The target was an EFTu-like (translation elongation factor) domain-containing protein from the unclassified Parcubacteria group.

Target sequence, possibly a single domain: MNHQAEFEIQDVFYIEGRGVVVAGKLLSGELKPGMGTEINGKTSGVKSIEVFNRKADALRAGESAGILLSDVKKEDVSRGTILSF

Starting nanobody, numbered sequentially like the target: QVQLVESGGGLVQAGGSLRLSCTASGRAVRSLSIAWFRQAPGKERDRVSAIEPGSDRTWYHDSVKGRFTISRDNAKNTVYLQMNSLKPEDTAVYYCAAGDYSLSGFEAFYKYWGQGTQVTVSS

Structure prediction before any mutation:
């Protein structure tokens, strides 16, 4: 089954007052705020794409970023997981 | 395991210049996301400038753009912050910080920190 984007988690952070960020690399597709993924049977959405010099409107294959996720706890995500959007 | 040692802080008159150095051990600076943060009395610590691992891409906070320059010397395993046209508002403790990822300026993204060096700009 093809998804619009696949993101490999390389690390997980929690930012007080903002939530969970997964750092990693987009392996395929294009990722934008508002896209959803399933984590432990629950839907989590992309709230923002955190990059070196700005918040990004999109992330493309081969690029790295932090992804601020909605409705997820730090313990629900782990390094090495591929999130499909 | 990474250790960071800052140097070059001091007292300088407004309009003057100062160069801060951050020498790393344990890992090559070219493999690290390195940033300078500063904390003025009574304020939160904020990212001032950053340099990406593996590239020459740099970032500057708007308040220092055009005045500060971050650079990397891989042979000396050192990152520099050249601070020109200094203002009293630049007075702060400056920290070198390093992490594995080139992300936004939240402190949580930076795993390794120096002890800080004081920069004081008199009017």

All structures and binding effects described here were computed, and none was measured.

## Candidate 1: D100R

D100, in the binder's CDR3, had no steady contact with the target. Replacing it with arginine was expected to hurt. R100 found no partner either, and binder A50 lost contact with target F52, suggesting an indirect effect.

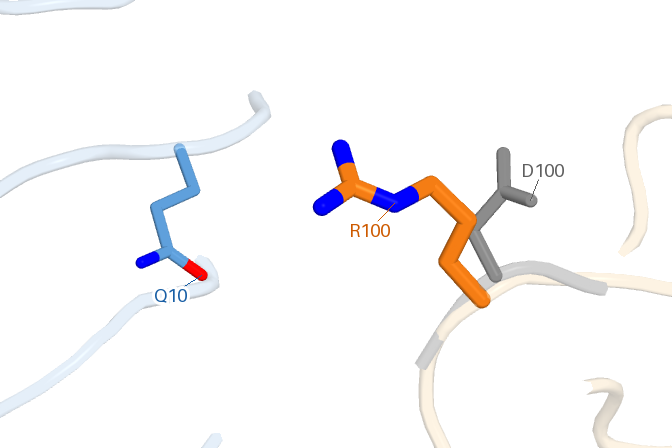
D100R near target Q10, with the old side chain in gray, the new one in orange and the target in blue. Only one of the repeated predictions is pictured each time, with dashes for its possible hydrogen bonds; the text follows the consensus of the predictions, so the two can differ.

## Candidate 2: Y101F

Y101 in CDR3 lay against target Q10, D11, F13 and A23 and hydrogen-bonded to the Q10 backbone. Phenylalanine was predicted to be tolerated, with little change, and was not adopted. It lost the bond but kept the packing, so the ring probably mattered more than the hydroxyl.

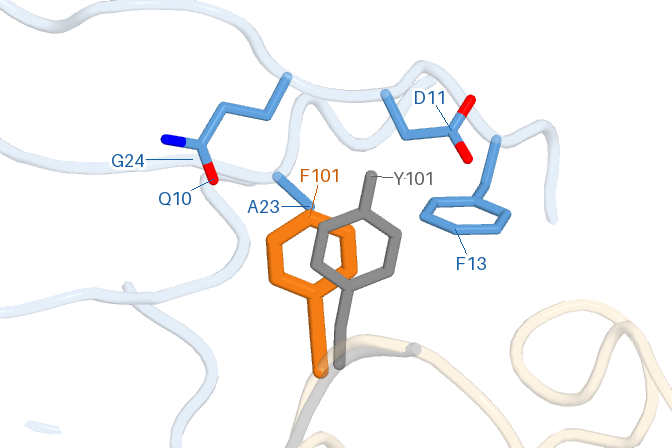
Y101F among target Q10, D11, F13, A23 and G24.

## Candidate 3: W59R and Y101K

W59 in CDR2 rested on target F52 and N53, while Y101 covered the patch around target F13. This candidate was a far poorer predicted binder. It could not be placed reliably on the target. Trading aromatic rings for flexible, charged chains probably cost packing, though neither replacement could be blamed individually.

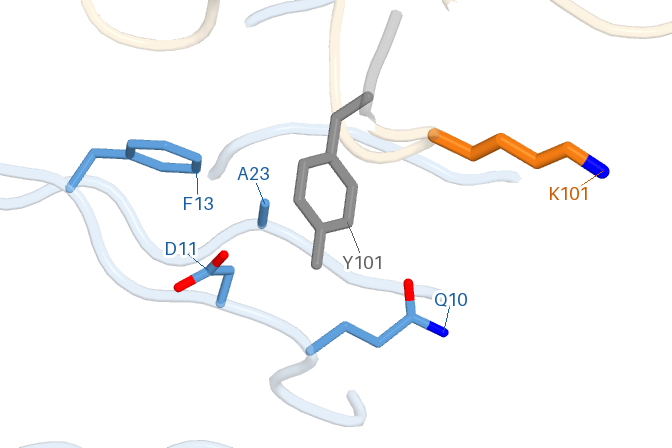
Y101K, overlaid on the template's pose, with target Q10, D11, F13 and A23.

## Candidate 4: S102A

S102 in CDR3 touched target F52. Alanine was computed to be unfavorable. A102 kept that contact and added a backbone-to-backbone hydrogen bond with F52, so the contacts did not explain the decline.

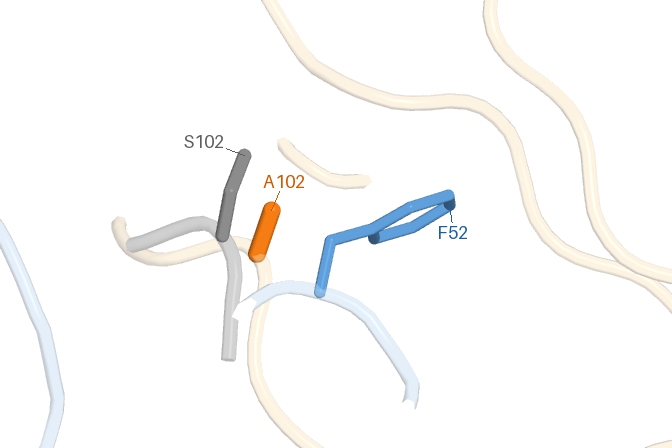
S102A beside target F52.

## Candidate 5: F106M

The ring of F106 in CDR3 leaned on target I15 and R18. With methionine there, the nanobody was much less likely to bind, by the model. No dependable binding arrangement emerged, perhaps because a flexible chain could not stand in for a flat ring against those side chains.

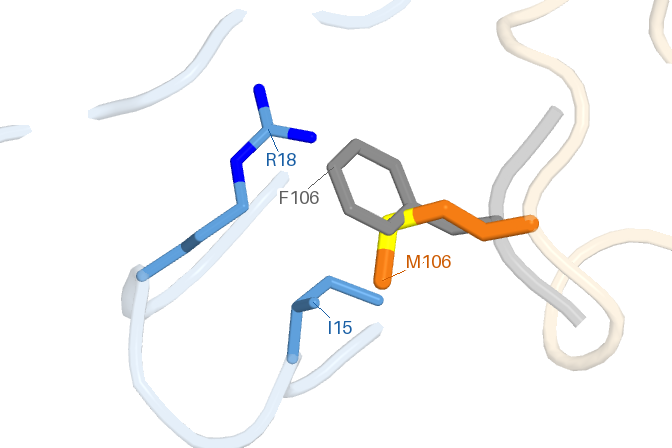
F106M with target I15 and R18.

## Candidate 6: L103Y

L103 in CDR3 sat against target A65. Tyrosine was predicted to be severely damaging. The geometry of the complex became uncertain; the larger, rigid side chain may not have fitted so close to the target strand.

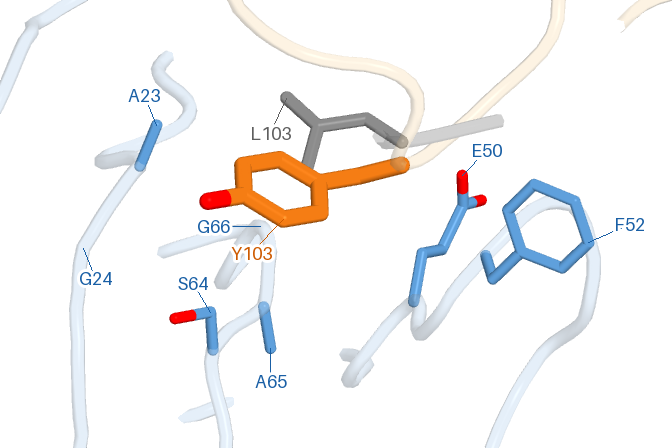
L103Y near target A23, E50, F52, A65 and G66.

## Candidate 7: F106Y

This replacement added a hydroxyl to the binder ring that met target I15 and R18. It was expected to help, and the candidate became the template. Y106 kept both contacts, reached target E50 and hydrogen-bonded to R18. Binder S104 also gained packing against E50 and a backbone bond with target V51. Tyrosine probably suited this partly charged patch by adding polarity while preserving the ring.

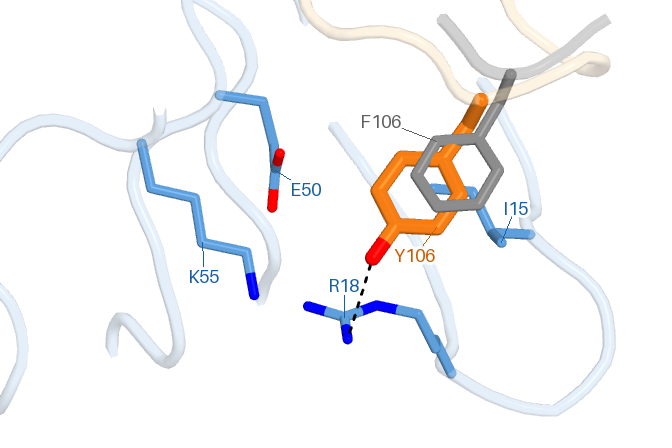
F106Y among target I15, R18, E50 and K55.

## Candidate 8: R57G and F109I

R57 in CDR2 only grazed target F52 and N53, whereas F109 in CDR3 nestled among target F13, I15, V21 and E50. The pair was computed to be strongly unfavorable. I109 reached only F13, G57 just brushed F52, and binder W59 lost its hold on F52. Lost ring packing was a plausible cause, although glycine might also have loosened CDR2.

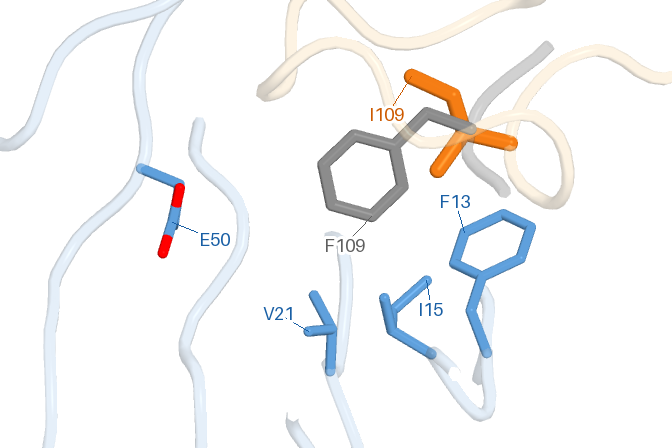
F109I with target F13, I15, V21 and E50.

## Candidate 9: D100R

In the template carrying Y106, binder D100 still lacked a steady target partner. Arginine here made a far poorer predicted binder. R100 remained unengaged, but binder Y101 lost its bond to the target Q10 backbone, and binder R57 approached the like-charged target R54. The replacement seemed to disturb the interface from a distance.

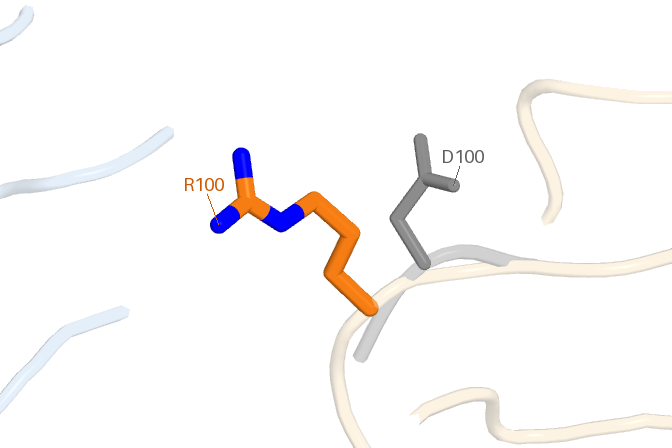
D100R, with no target residue near enough to be drawn.

## Candidate 10: A50M

The small A50 in CDR2 touched target F52. Methionine was expected to hurt considerably. M50 reached both F52 and target N53, but binder S102 lost its packing against F52, and binder R57 came near target R54. The extra bulk may have shifted how the binder sat around F52.

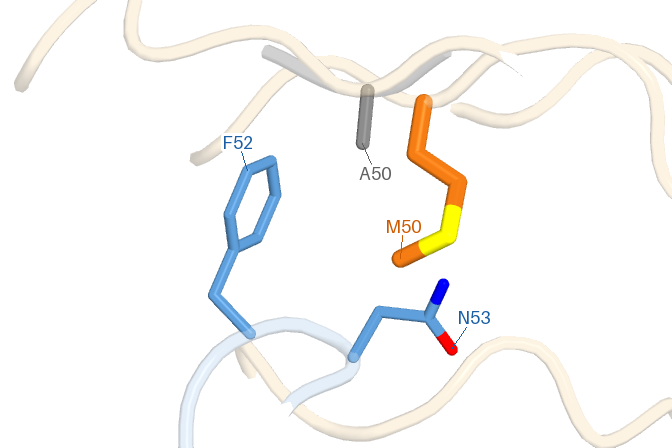
A50M beside target F52 and N53.

## Candidate 11: S102A and F109Y

Binder S102 contacted target F52, and binder F109 contacted target F13, I15, V21 and E50. Together the replacements were predicted to be advantageous, and both joined Y106 in the template. Y109 kept its packing and hydrogen-bonded to E50, while A102 added a backbone bond with F52. Binder R47 switched its hydrogen bond from the F52 backbone to target N53. Pairing a hydroxyl with the E50 carboxylate was a plausible benefit, since S102A had been unfavorable earlier, but F109Y was never tried alone.

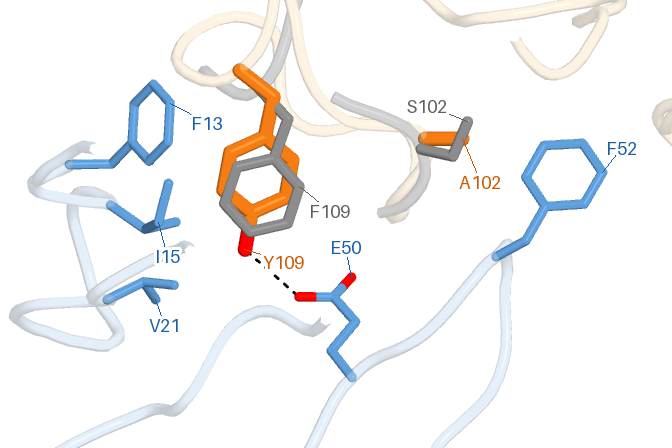
F109Y and S102A with target F13, I15, V21, E50 and F52.

## Candidate 12: A102V

Binder A102 met target F52 through both packing and a backbone bond. Valine left the nanobody less likely to bind, by the model. V102 preserved both interactions, but neighboring L103 lost contact with target A65. The branched side chain may have nudged the loop out of place.

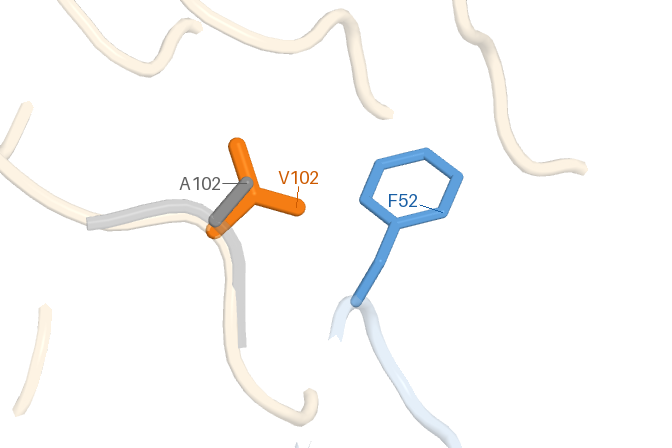
A102V next to target F52.

## Candidate 13: Y101N

Binder Y101 now hydrogen-bonded to target Q10 and lay across D11, F13 and A23. Asparagine was computed to be unfavorable. N101 touched only A23, and binder L103 lost its backbone bond with target N53 and its contact with target A65. A short amide was probably too small to cover this patch.

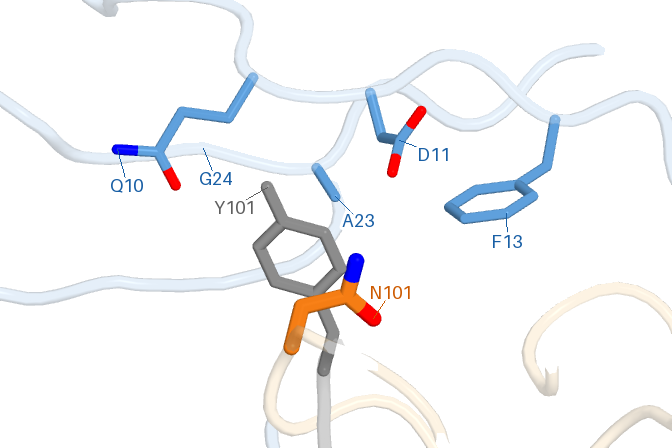
Y101N among target Q10, D11, F13, A23 and G24.

## Candidate 14: A102L and A108Y

In CDR3, A102 sat against target F52, while A108 only skimmed target F13, Y14 and I15. Enlarging both was predicted to be highly damaging. The nanobody had no reliable placement, so crowding at either position remained only a possible explanation.

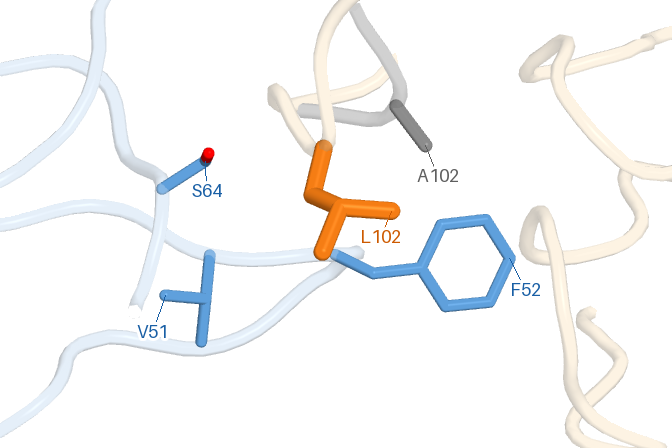
A102L near target V51, F52 and S64.

## Candidate 15: R57W and S104H

Binder R57 rested on target F52, and S104 in CDR3 hydrogen-bonded to target E50 through both backbone and side chain. The result was a much poorer predicted binder. W57 and H104 both touched F52, but the bonds from position 104 to E50 vanished, as did binder W59's packing against F52. Losing serine's close fit to the carboxylate may have mattered, though the two replacements were not separated.

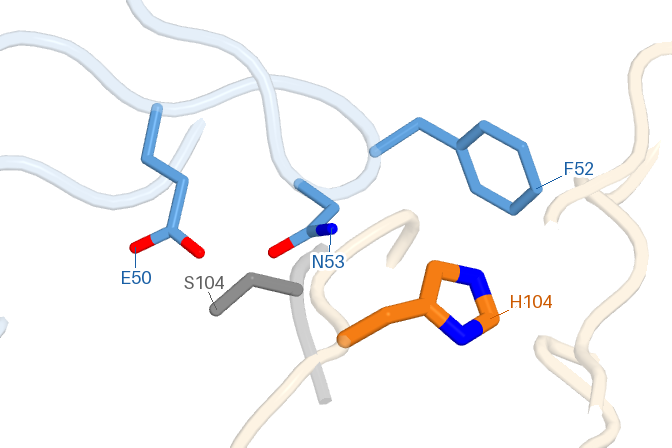
S104H with target E50, F52 and N53.

## Candidate 16: A102L and K111N

Binder A102 adjoined target F52. K111 in CDR3 formed a salt bridge with target D11, touched target F13 and lay near the like-charged target R79. The combination was expected to hurt badly. L102 kept its F52 interactions, but N111 made no steady contact, and binder W59 and L103 both lost contacts. The missing salt bridge, crowding by leucine, or both could have been responsible.

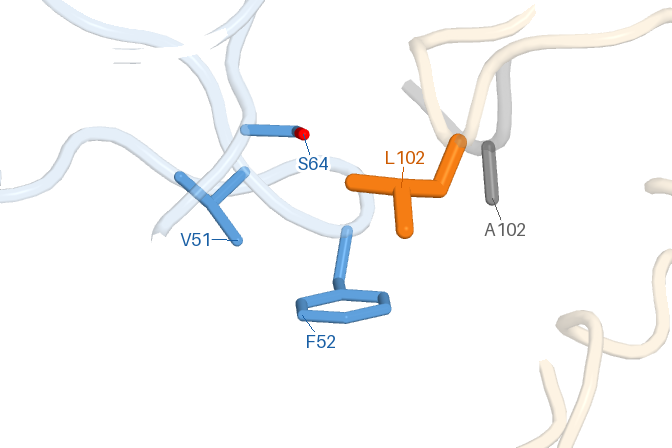
A102L alongside target V51, F52 and S64.

## Candidate 17: Y101F

In the template carrying A102, Y106 and Y109, binder Y101 bonded to target Q10 and covered D11, F13 and A23. Phenylalanine was computed to be favorable and entered the template. F101 packed against all of these residues without the hydrogen bond. Because the same replacement had been neutral in candidate 2, its benefit apparently depended on the altered loop, though the contacts did not show how.

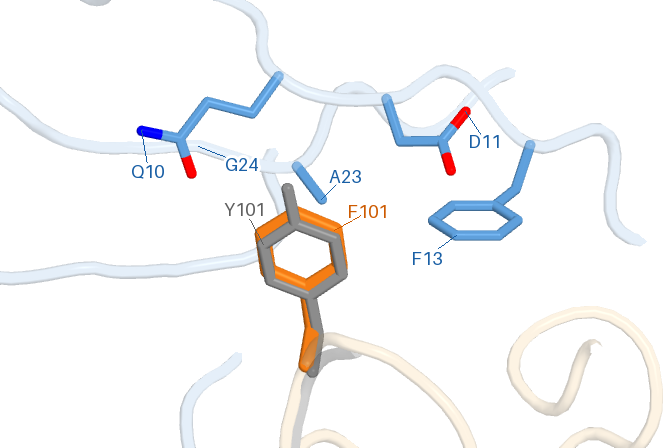
Y101F with target Q10, D11, F13, A23 and G24.

## Candidate 18: K111R

Binder K111 paired with target D11, close to target R79. Arginine was predicted to be tolerated without a clear gain, so the template kept lysine. R111 retained the salt bridge, touched target F13 and hydrogen-bonded to the target V12 backbone, while staying near R79. The shared positive charge probably mattered more than the added contacts.

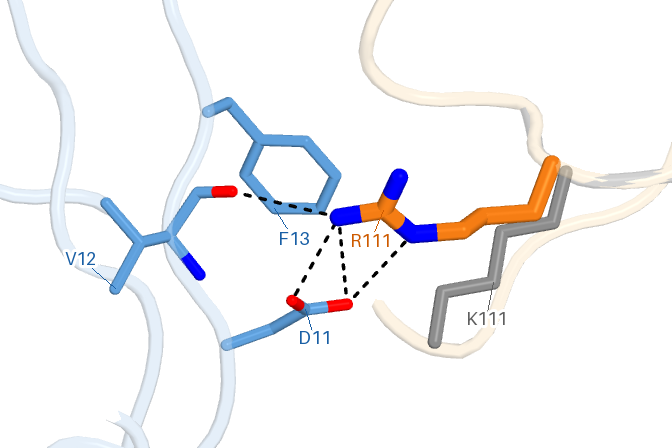
K111R beside target D11, V12 and F13.

## Candidate 19: Y109W

Binder Y109 lay against target F13, I15, V21 and E50 and hydrogen-bonded to E50. By the model, the tryptophan candidate was far less likely to bind. W109 kept the hydrophobic contacts but lost E50 altogether, and binder S104 lost its backbone bond to E50. The larger ring probably disrupted the hydrogen bonding around that carboxylate.

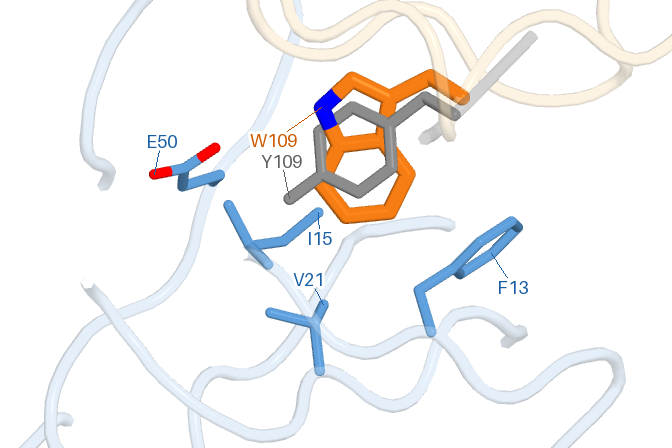
Y109W among target F13, I15, V21 and E50.

## Final design and target preferences

The best design was candidate 17, carrying Y101F, S102A, F106Y and F109Y. It was a far better predicted binder than the starting nanobody, with a confidently modelled interface.

Final sequence: QVQLVESGGGLVQAGGSLRLSCTASGRAVRSLSIAWFRQAPGKERDRVSAIEPGSDRTWYHDSVKGRFTISRDNAKNTVYLQMNSLKPEDTAVYYCAAGDFALSGYEAYYKYWGQGTQVTVSS

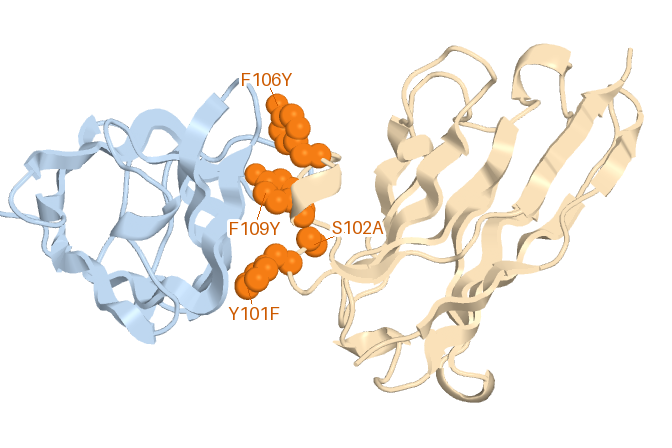
The final complex, with the target in pale blue, the binder in pale orange and the side chains changed from the start as orange spheres.

The predictions favored an aromatic CDR3 spread over the target's strands. Binder position 101 did best with phenylalanine over target Q10, D11, F13 and A23, once the other replacements were present. Position 106 favored tyrosine against target I15 and R18. Tyrosine at 109, adopted together with A102, combined hydrophobic packing with a hydrogen bond to target E50.

Around target E50 to N53, the predictions favored small binder residues, namely A50, A102 and the hydrogen-bonding S104. They also supported keeping binder L103 against target A65, W59 against target F52, and a positive charge at 111 facing target D11. The evidence for W59, S104 and that charge came partly or wholly from paired replacements.

The predictions argued against extra bulk at binder positions 50, 102 and 103, arginine at 100, tryptophan at 109, and removal of the aromatic rings at the interface.